Mutational analysis of a nanobody against a DUF2442 domain-containing protein

The nanobody covered a surface of the DUF2442 domain-containing protein from Leptolyngbyaceae that was built from several strands, their adjoining loops and a short helical stretch. Small hydrophobic side chains and backbone groups lay there among acidic and basic residues. All structures and outcomes described here were computed predictions, and none came from an assay.

Target sequence: MKLNEAVAVRYRRETKAVVVSFADGSQSSWPVRLLEMTKRTDDGYVAIAPNDDELSAVELFGSDAIVWDELGQIFRIEDLQNHIYGRKAWMESLSASVVS

Starting nanobody: QVQLVESGGGSVQAGGSLRLSCAASGKTSSLYAMGWFRQAPGKEREGVAALRTSDGTTYYADSVKGRFTVSLDNAKNTVYLQMNSLKPEDTALYYCAATYWSIKDKLLSSYYEYWGQGTQVTVSA

Here is the predicted structure of the unmutated complex.
């Protein structure tokens, strides 16, 4: 299926969001605050808060994912479209912050 | 905002060489890709050569591979197209283009945001 293929990605400093453009001319946008950004350490994974310059380096990986190669972060576009932004604990933390 | 100015076009006999230049000005430091496109009379604009600015990776149309070389001088914000072994079918108006977006197809003109005015290349038999 190629009707909704991703063709471009860019980080927008103004909105702190990543924007994906699709072959049909549509766009999807996700605030970076939704995305589970981590780095590997000797004790496991810890959260990171990349700056605008680091976030601006986002690239498409094929038509299936966006990647921040220097941050070691990959997000499948299908997951983002299904509102899946990280692992279970991260997703639960997002729901808890809305309920407060 | 980016401004692009091409130069170096001209007339040459088949088998000859030309080097095109594209000087970029404005907010150039975060550009993702720059490329060269061409349009012959009565034909669609087509991608010729492009590069990814972060690491200099190059992309070429099959029709120009081995004959054309795209390169970037970061200090001058200038992209070059070295055209060797020119053929009459290379005759076209050549455009420089640039974009901030990470694009899937570096040779597809609809993905590029900023365009120069073009420089004419004419190759006689």
């Amino acid at each position: 299926m190629k009707l909704n293929e991703a063709v471009a990605v860019r980080y927008r400093r103004e909105t702190k969001a990543v924007v994906v453009s699709f072959a049909d001319g549509s766009q999807s946008s996700w605030p970076v605050r939704l995305l589970e950004m981590t780095k590997r350490t000797d004790d496991g994974y810890v959260a990171i808060a990349p700056n605008d310059d680091e976030l601006s380096a986002v690239e498409l990986f094929g038509s299936d994912a966006i990647v921040w190669d220097e941050l070691g972060q990959i997000f499948r576009i299908e997951d983002l479209q299904n509102h899946i932004y990280g692992r279970k604990a991260w997703m639960e933390s997002l729901s808890a912050s809305v309920v407060s | 905002q980016v401004q692009l100015v091409e130069s170096g076009g001209g007339s040459v006999q088949a088998g000859g060489s030309l080097r095109l230049s594209c000087a970029a000005s404005g907010k150039t430091s975060s550009l993702y890709a720059m490329g060269w496109f061409r349009q012959a009379p009565g034909k669609e604009r087509e991608g010729v050569a492009a590069l990814r600015t972060s690491d200099g990776t190059t992309y070429y149309a099959d029709s120009v591979k081995g004959r054309f070389t795209v390169s970037l001088d970061n200090a001058k914000n200038t992209v070059y197209l070295q055209m060797n072994s020119l053929k009459p079918e290379d005759t076209a108006l050549y455009y420089c283009a640039a974009t901030y977006w990470s694009i899937k197809d570096k040779l597809l003109s609809s993905y590029y945001e900023y365009w120069g005015q073009g420089t004419q290349v004419t190759v006689s038999a």

Residues were numbered sequentially along each chain, without an antibody numbering scheme. In the starting model, the binder's third complementarity-determining region (CDR3) ran along target residues E5 to R10, while binder Y32 in CDR1 and R52 in CDR2 met target E59. Every mutation was made in the binder and compared with the working design, the best sequence up to that point, which was initially the starting nanobody.

Design 1. According to the prediction, the S102L variant bound the target far worse than the working design. In CDR3, S102 had paired its backbone with target V9, packed against E59 and hydrogen-bonded to the backbone of L60. No reliable complex was obtained with leucine, which is larger and lacks a hydroxyl.

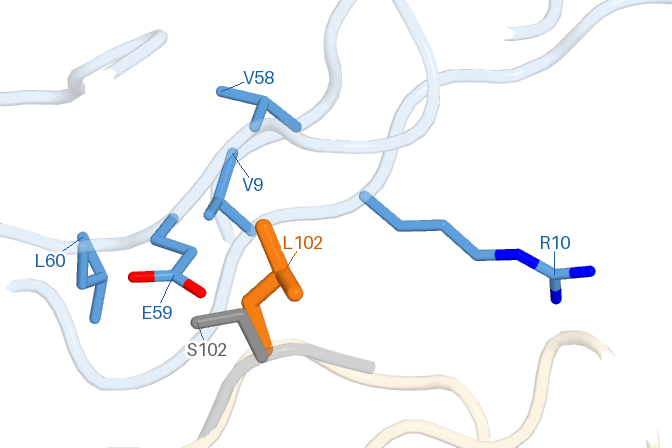
S102L, overlaid on the earlier pose near target V9, E59 and L60, with the old side chain gray, the new one orange and target residues blue. The close-ups each come from a single predicted structure, whose polar contacts are dashed; the description keeps to bonds found in a majority of the models.

Design 2. S102T was predicted to impair binding severely. Threonine retained a hydroxyl that might have reached the backbone of target L60, yet the binder could not be placed with confidence. The additional methyl group may have crowded the site or turned the hydroxyl away from its partner.

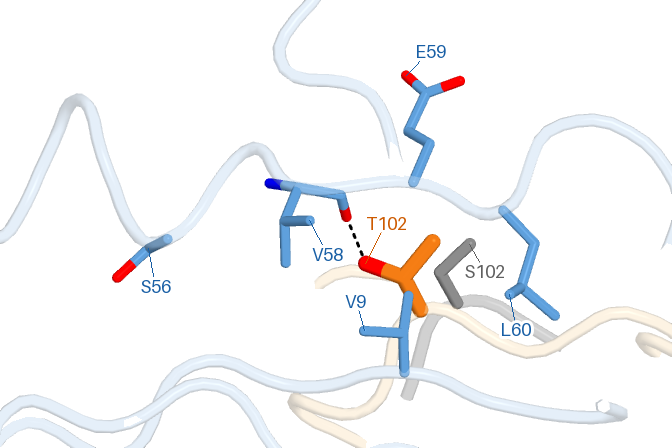
S102T beside target V9, E59 and L60.

Design 3. In predicted binding, the W101Y variant was greatly impaired. W101 of CDR3 had lain across target A8, V9, R10, V19 and S21, and the tyrosine variant had no dependable pose. A single ring with a polar tip presumably could not cover this largely nonpolar patch as the broad indole had.

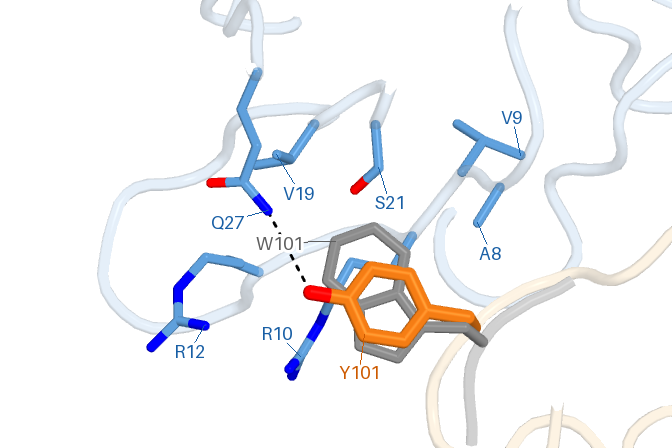
W101Y among target A8, V9, R10, V19 and S21.

Design 4. Y100E was expected to give a better binder than the working design. The CDR3 tyrosine had only packed against target R10, whereas glutamate kept that packing and added a salt bridge. The pairing of opposite charges plausibly explained the gain, although binder K104 lost its packing against target E5. Y100E was carried forward.

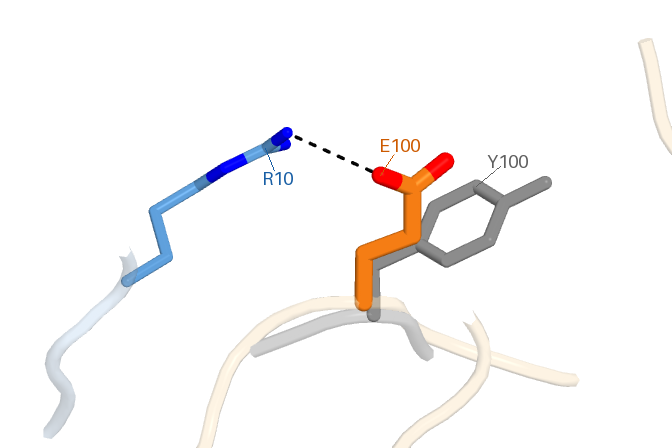
Y100E next to target R10.

Design 5. The R52Q variant was predicted to bind about as well as the working design. The CDR2 arginine had formed a salt bridge with target E59, which glutamine scarcely reached, and binder S102 also ceased to pack against target V9. The salt bridge therefore appeared dispensable, but with no gain R52 was retained.

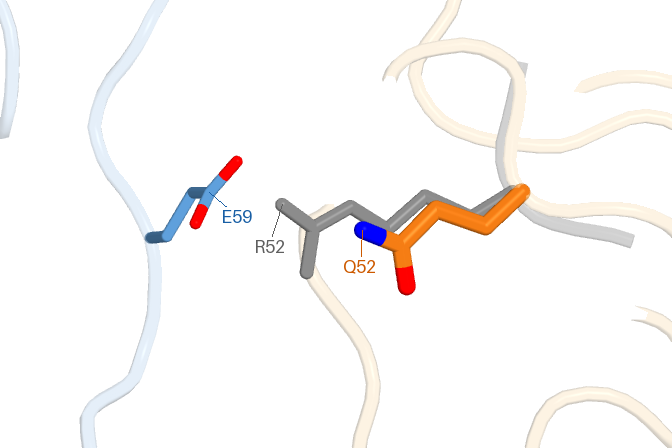
R52Q next to target E59.

Design 6. S102G greatly weakened the modelled binding. Serine's contacts with target V9, E59 and L60 gave way to an uncertain placement of the binder. Since glycine could not have crowded the site, smallness alone was evidently insufficient. The missing hydroxyl and a more flexible backbone may both have contributed.

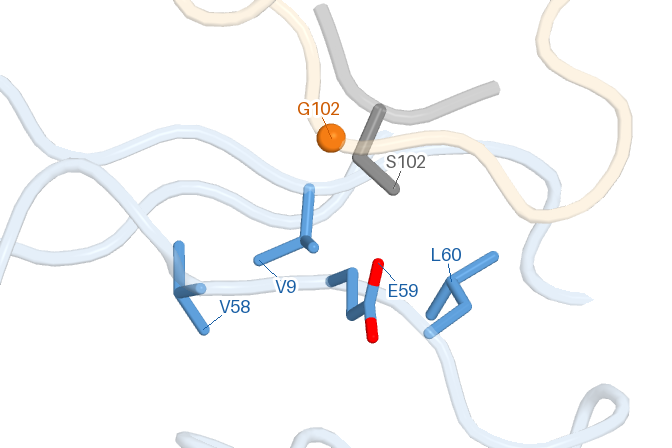
S102G beside target V9, E59 and L60.

Design 7. With Y111Q, predicted binding was essentially unchanged. In the working design, this CDR3 tyrosine packed against target V7, A8 and S21 and hydrogen-bonded to S21, whereas glutamine only grazed V7. The contacts did not explain why so much could be lost at so little cost. The mutation was not kept.

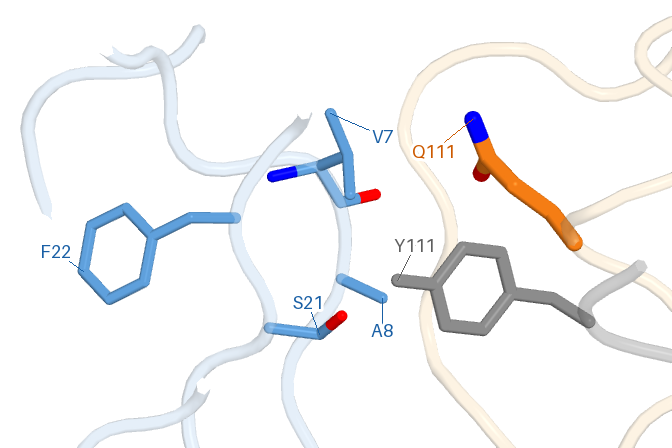
Y111Q near target V7, A8 and S21.

Design 8. S102P was expected to produce a far poorer binder than the working design, and no trustworthy pose emerged. Proline has neither the amide hydrogen nor the hydroxyl of serine, so it could have disrupted both the backbone pairing with target V9 and the hydrogen bond to L60.

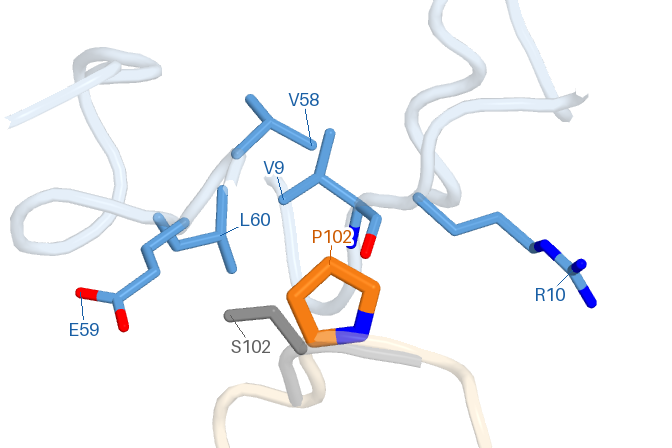
S102P, overlaid on the earlier pose near target V9, E59 and L60.

Design 9. According to the prediction, the K104Y variant bound worse than the working design. This CDR3 lysine had formed a salt bridge with target E5, a hydrogen bond with S63, and both packing and a backbone hydrogen bond with V7. Tyrosine merely brushed V7, suggesting that a flexible, positive side chain better suited this acidic spot.

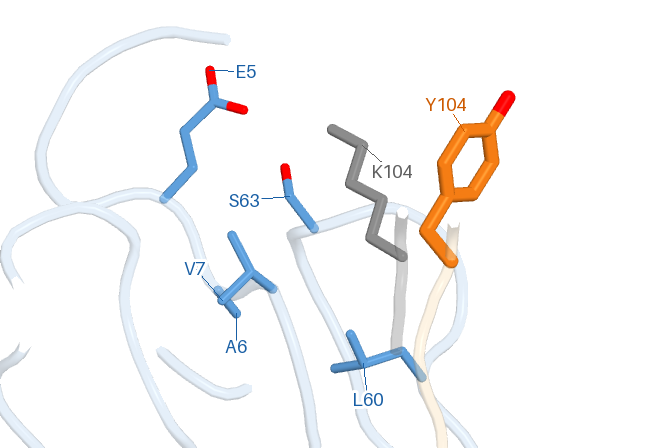
K104Y near target E5, V7 and S63.

Design 10. R52E was predicted to impair binding. The salt bridge to target E59 disappeared, and glutamate made no persistent contact with the target. Because neutral glutamine had been tolerated here, repulsion from E59 was a likelier cause than the loss of the bridge itself.

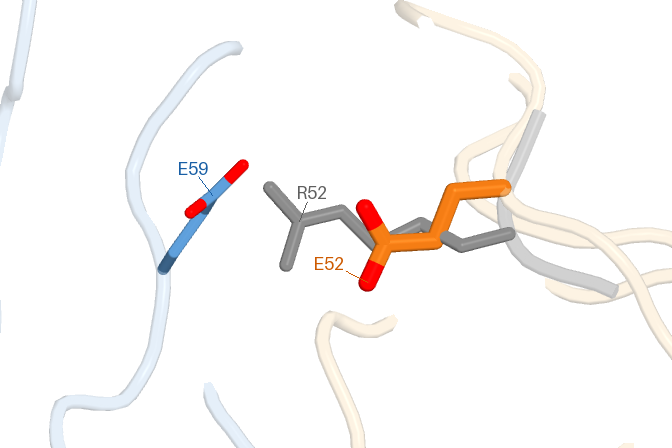
R52E near target E59.

Design 11. In terms of predicted binding, the Y111F variant was improved. Phenylalanine preserved the packing against target V7, A8 and S21 without the hydrogen bond to S21. Elsewhere, binder R52 lost its salt bridge to target E59, and S102 its packing against target V9. The contacts did not account for the gain, though removing the hydroxyl may have lowered the cost of shedding water. Y111F joined Y100E in the working design.

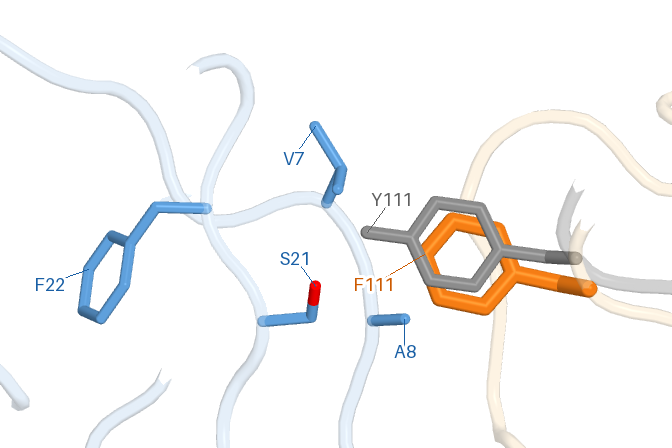
Y111F near target V7, A8 and S21.

Design 12. S102F was expected to make a much poorer binder than the working design. The model gave no convincing arrangement for the complex. A bulky ring was presumably hard to accommodate where serine had nestled between target V9 and E59, and it offered no hydrogen bond to L60.

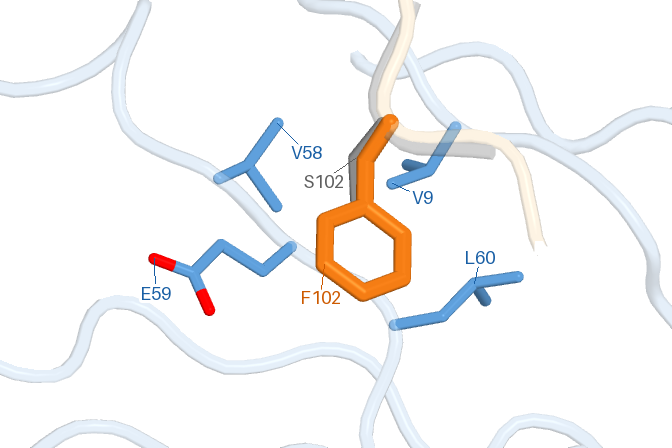
S102F beside target V9, E59 and L60.

Design 13. The Y32Q variant was predicted to bind better than the working design. The CDR1 tyrosine had rested against target E59, whereas glutamine hydrogen-bonded to the backbone of S56 and V58. Binder S30 also gained a hydrogen bond to target R13. An amide seemed better matched than a ring to these available backbone groups, and Y32Q was adopted.

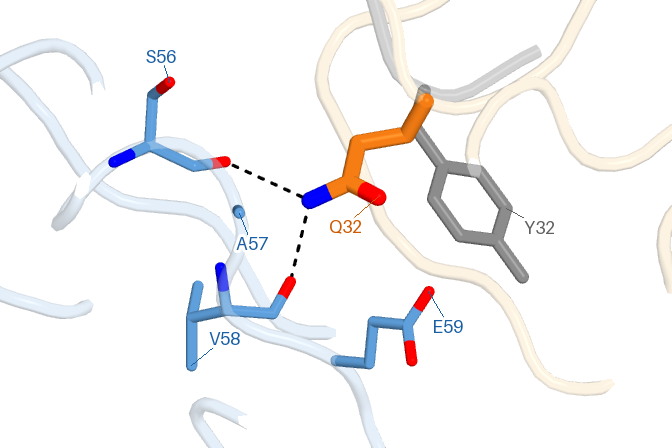
Y32Q near target S56, V58 and E59.

Design 14. S102E was predicted to reduce binding sharply. Glutamate kept the backbone pairing with target V9 and packed against V9 and E59, while binder R52 regained its salt bridge to E59. The hydrogen bond to target L60 was lost, however, and a negative charge now lay beside E59. As with the other substitutions here, the result pointed to a need for serine's compact hydroxyl.

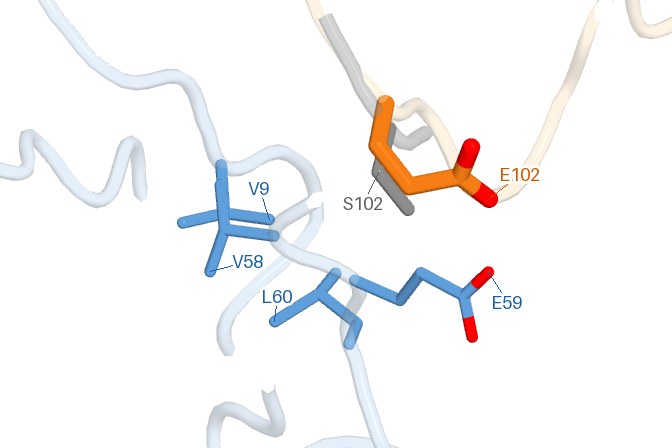
S102E beside target V9, E59 and L60.

Design 15. With Q32Y, E100L, I103L and E113G combined, predicted binding was severely impaired. Binder Q32 had hydrogen-bonded to target S56 and V58, I103 had packed against target A8, and E100 and E113 had both formed salt bridges with target R10. The variant had no reliable pose. Removing both acidic partners of R10 was a plausible cause, but the effects of the individual mutations could not be separated.

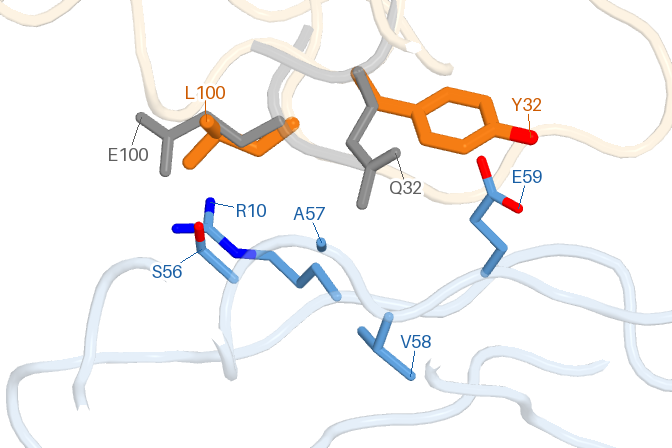
Q32Y and E100L, overlaid on the earlier pose near target R10, S56, V58 and E59.

Design 16. K27R, S29N, S30T and I103L together were expected to yield a better binder than the working design. In CDR1, K27 had made no lasting contact, whereas R27 packed against target R13 despite their like charges. N29 hydrogen-bonded to target D53, which S29 had only skimmed, and T30 packed against target S56 in place of the S30 hydrogen bond to R13. In CDR3, L103 touched target V7 and A8 only lightly, where I103 had packed against A8. A closer CDR1 fit may have been responsible, although no single mutation could be credited. All four were carried forward.

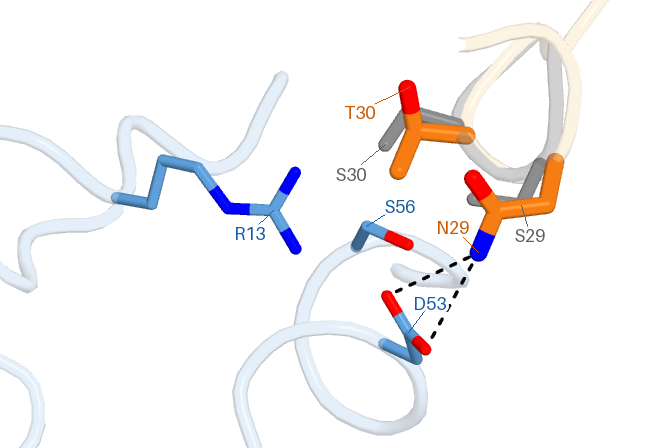
S29N and S30T near target R13, D53 and S56.

Design 17. According to the prediction, the E100Y reversion bound much like the working design. Tyrosine packed against target R10 without the salt bridge, while binder T30 gained packing against target D53 and binder R27 approached the like-charged R10. The earlier advantage of glutamate thus seemed to depend on the surrounding sequence. E100 was retained.

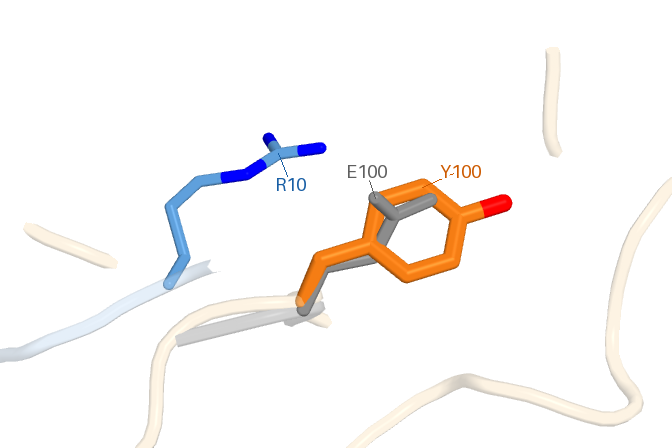
E100Y next to target R10.

Design 18. F111D was predicted to impair binding greatly. The packing against target V7, A8 and S21 vanished, aspartate made no stable contact, and binder R27 no longer packed against target R13. As glutamine had matched tyrosine with little contact, lost packing was probably only part of the explanation. A negative charge may have been especially costly beside this largely nonpolar patch.

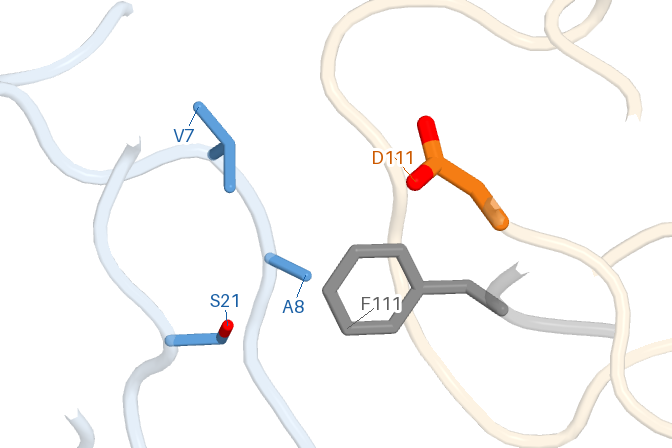
F111D near target V7, A8 and S21.

Design 19. In predicted binding, the Q32F variant was strongly impaired. Phenylalanine packed against target E59, as tyrosine had, but could not reproduce the hydrogen bonds of glutamine to the backbone of S56 and V58. Binder S54 in CDR2 also lost its hydrogen bond to E59. Both aromatic residues had thus fared worse than glutamine, consistent with a preference for an amide here.

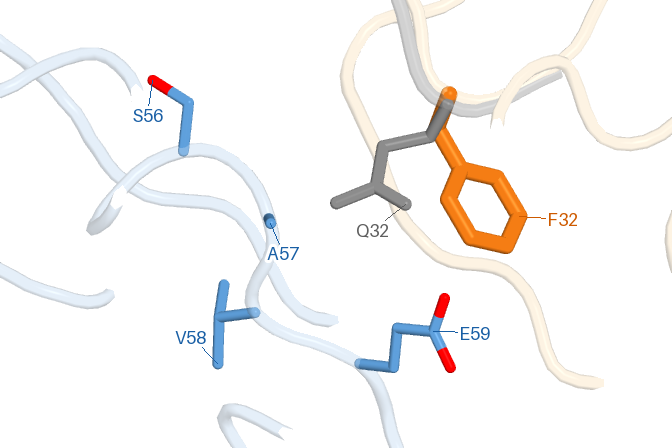
Q32F near target S56, V58 and E59.

The best sequence overall was design 16, which carried K27R, S29N, S30T, Y32Q, Y100E, I103L and Y111F. It was predicted to bind far better than the starting nanobody, and its interface was modelled with confidence.

Final nanobody: QVQLVESGGGSVQAGGSLRLSCAASGRTNTLQAMGWFRQAPGKEREGVAALRTSDGTTYYADSVKGRFTVSLDNAKNTVYLQMNSLKPEDTALYYCAATEWSLKDKLLSSFYEYWGQGTQVTVSA

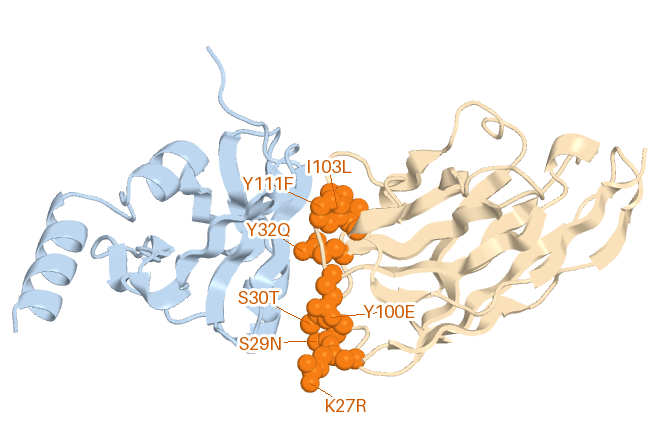
The final complex, with the target pale blue, the binder pale orange and side chains that differ from the start shown as orange spheres.

Taken together, the predictions favored an interface centered on CDR3. They called for tryptophan at binder position 101 to cover target A8, V9, R10, V19 and S21, and for serine at 102 to pair with V9 and hydrogen-bond to L60. Lysine suited position 104, opposite target E5, and phenylalanine did best at 111, against target V7, A8 and S21. Glutamates at 100 and 113 complemented target R10, although the first was replaceable by tyrosine in the final design and the second was never tested alone. In CDR1, the predictions favored glutamine at 32 for the backbone of target S56 and V58, with R27, N29 and T30 supported only as part of a group. They disfavored every tested replacement of S102, tyrosine at 101 or 104, aromatic residues at 32, and negative charge at 52 or 111.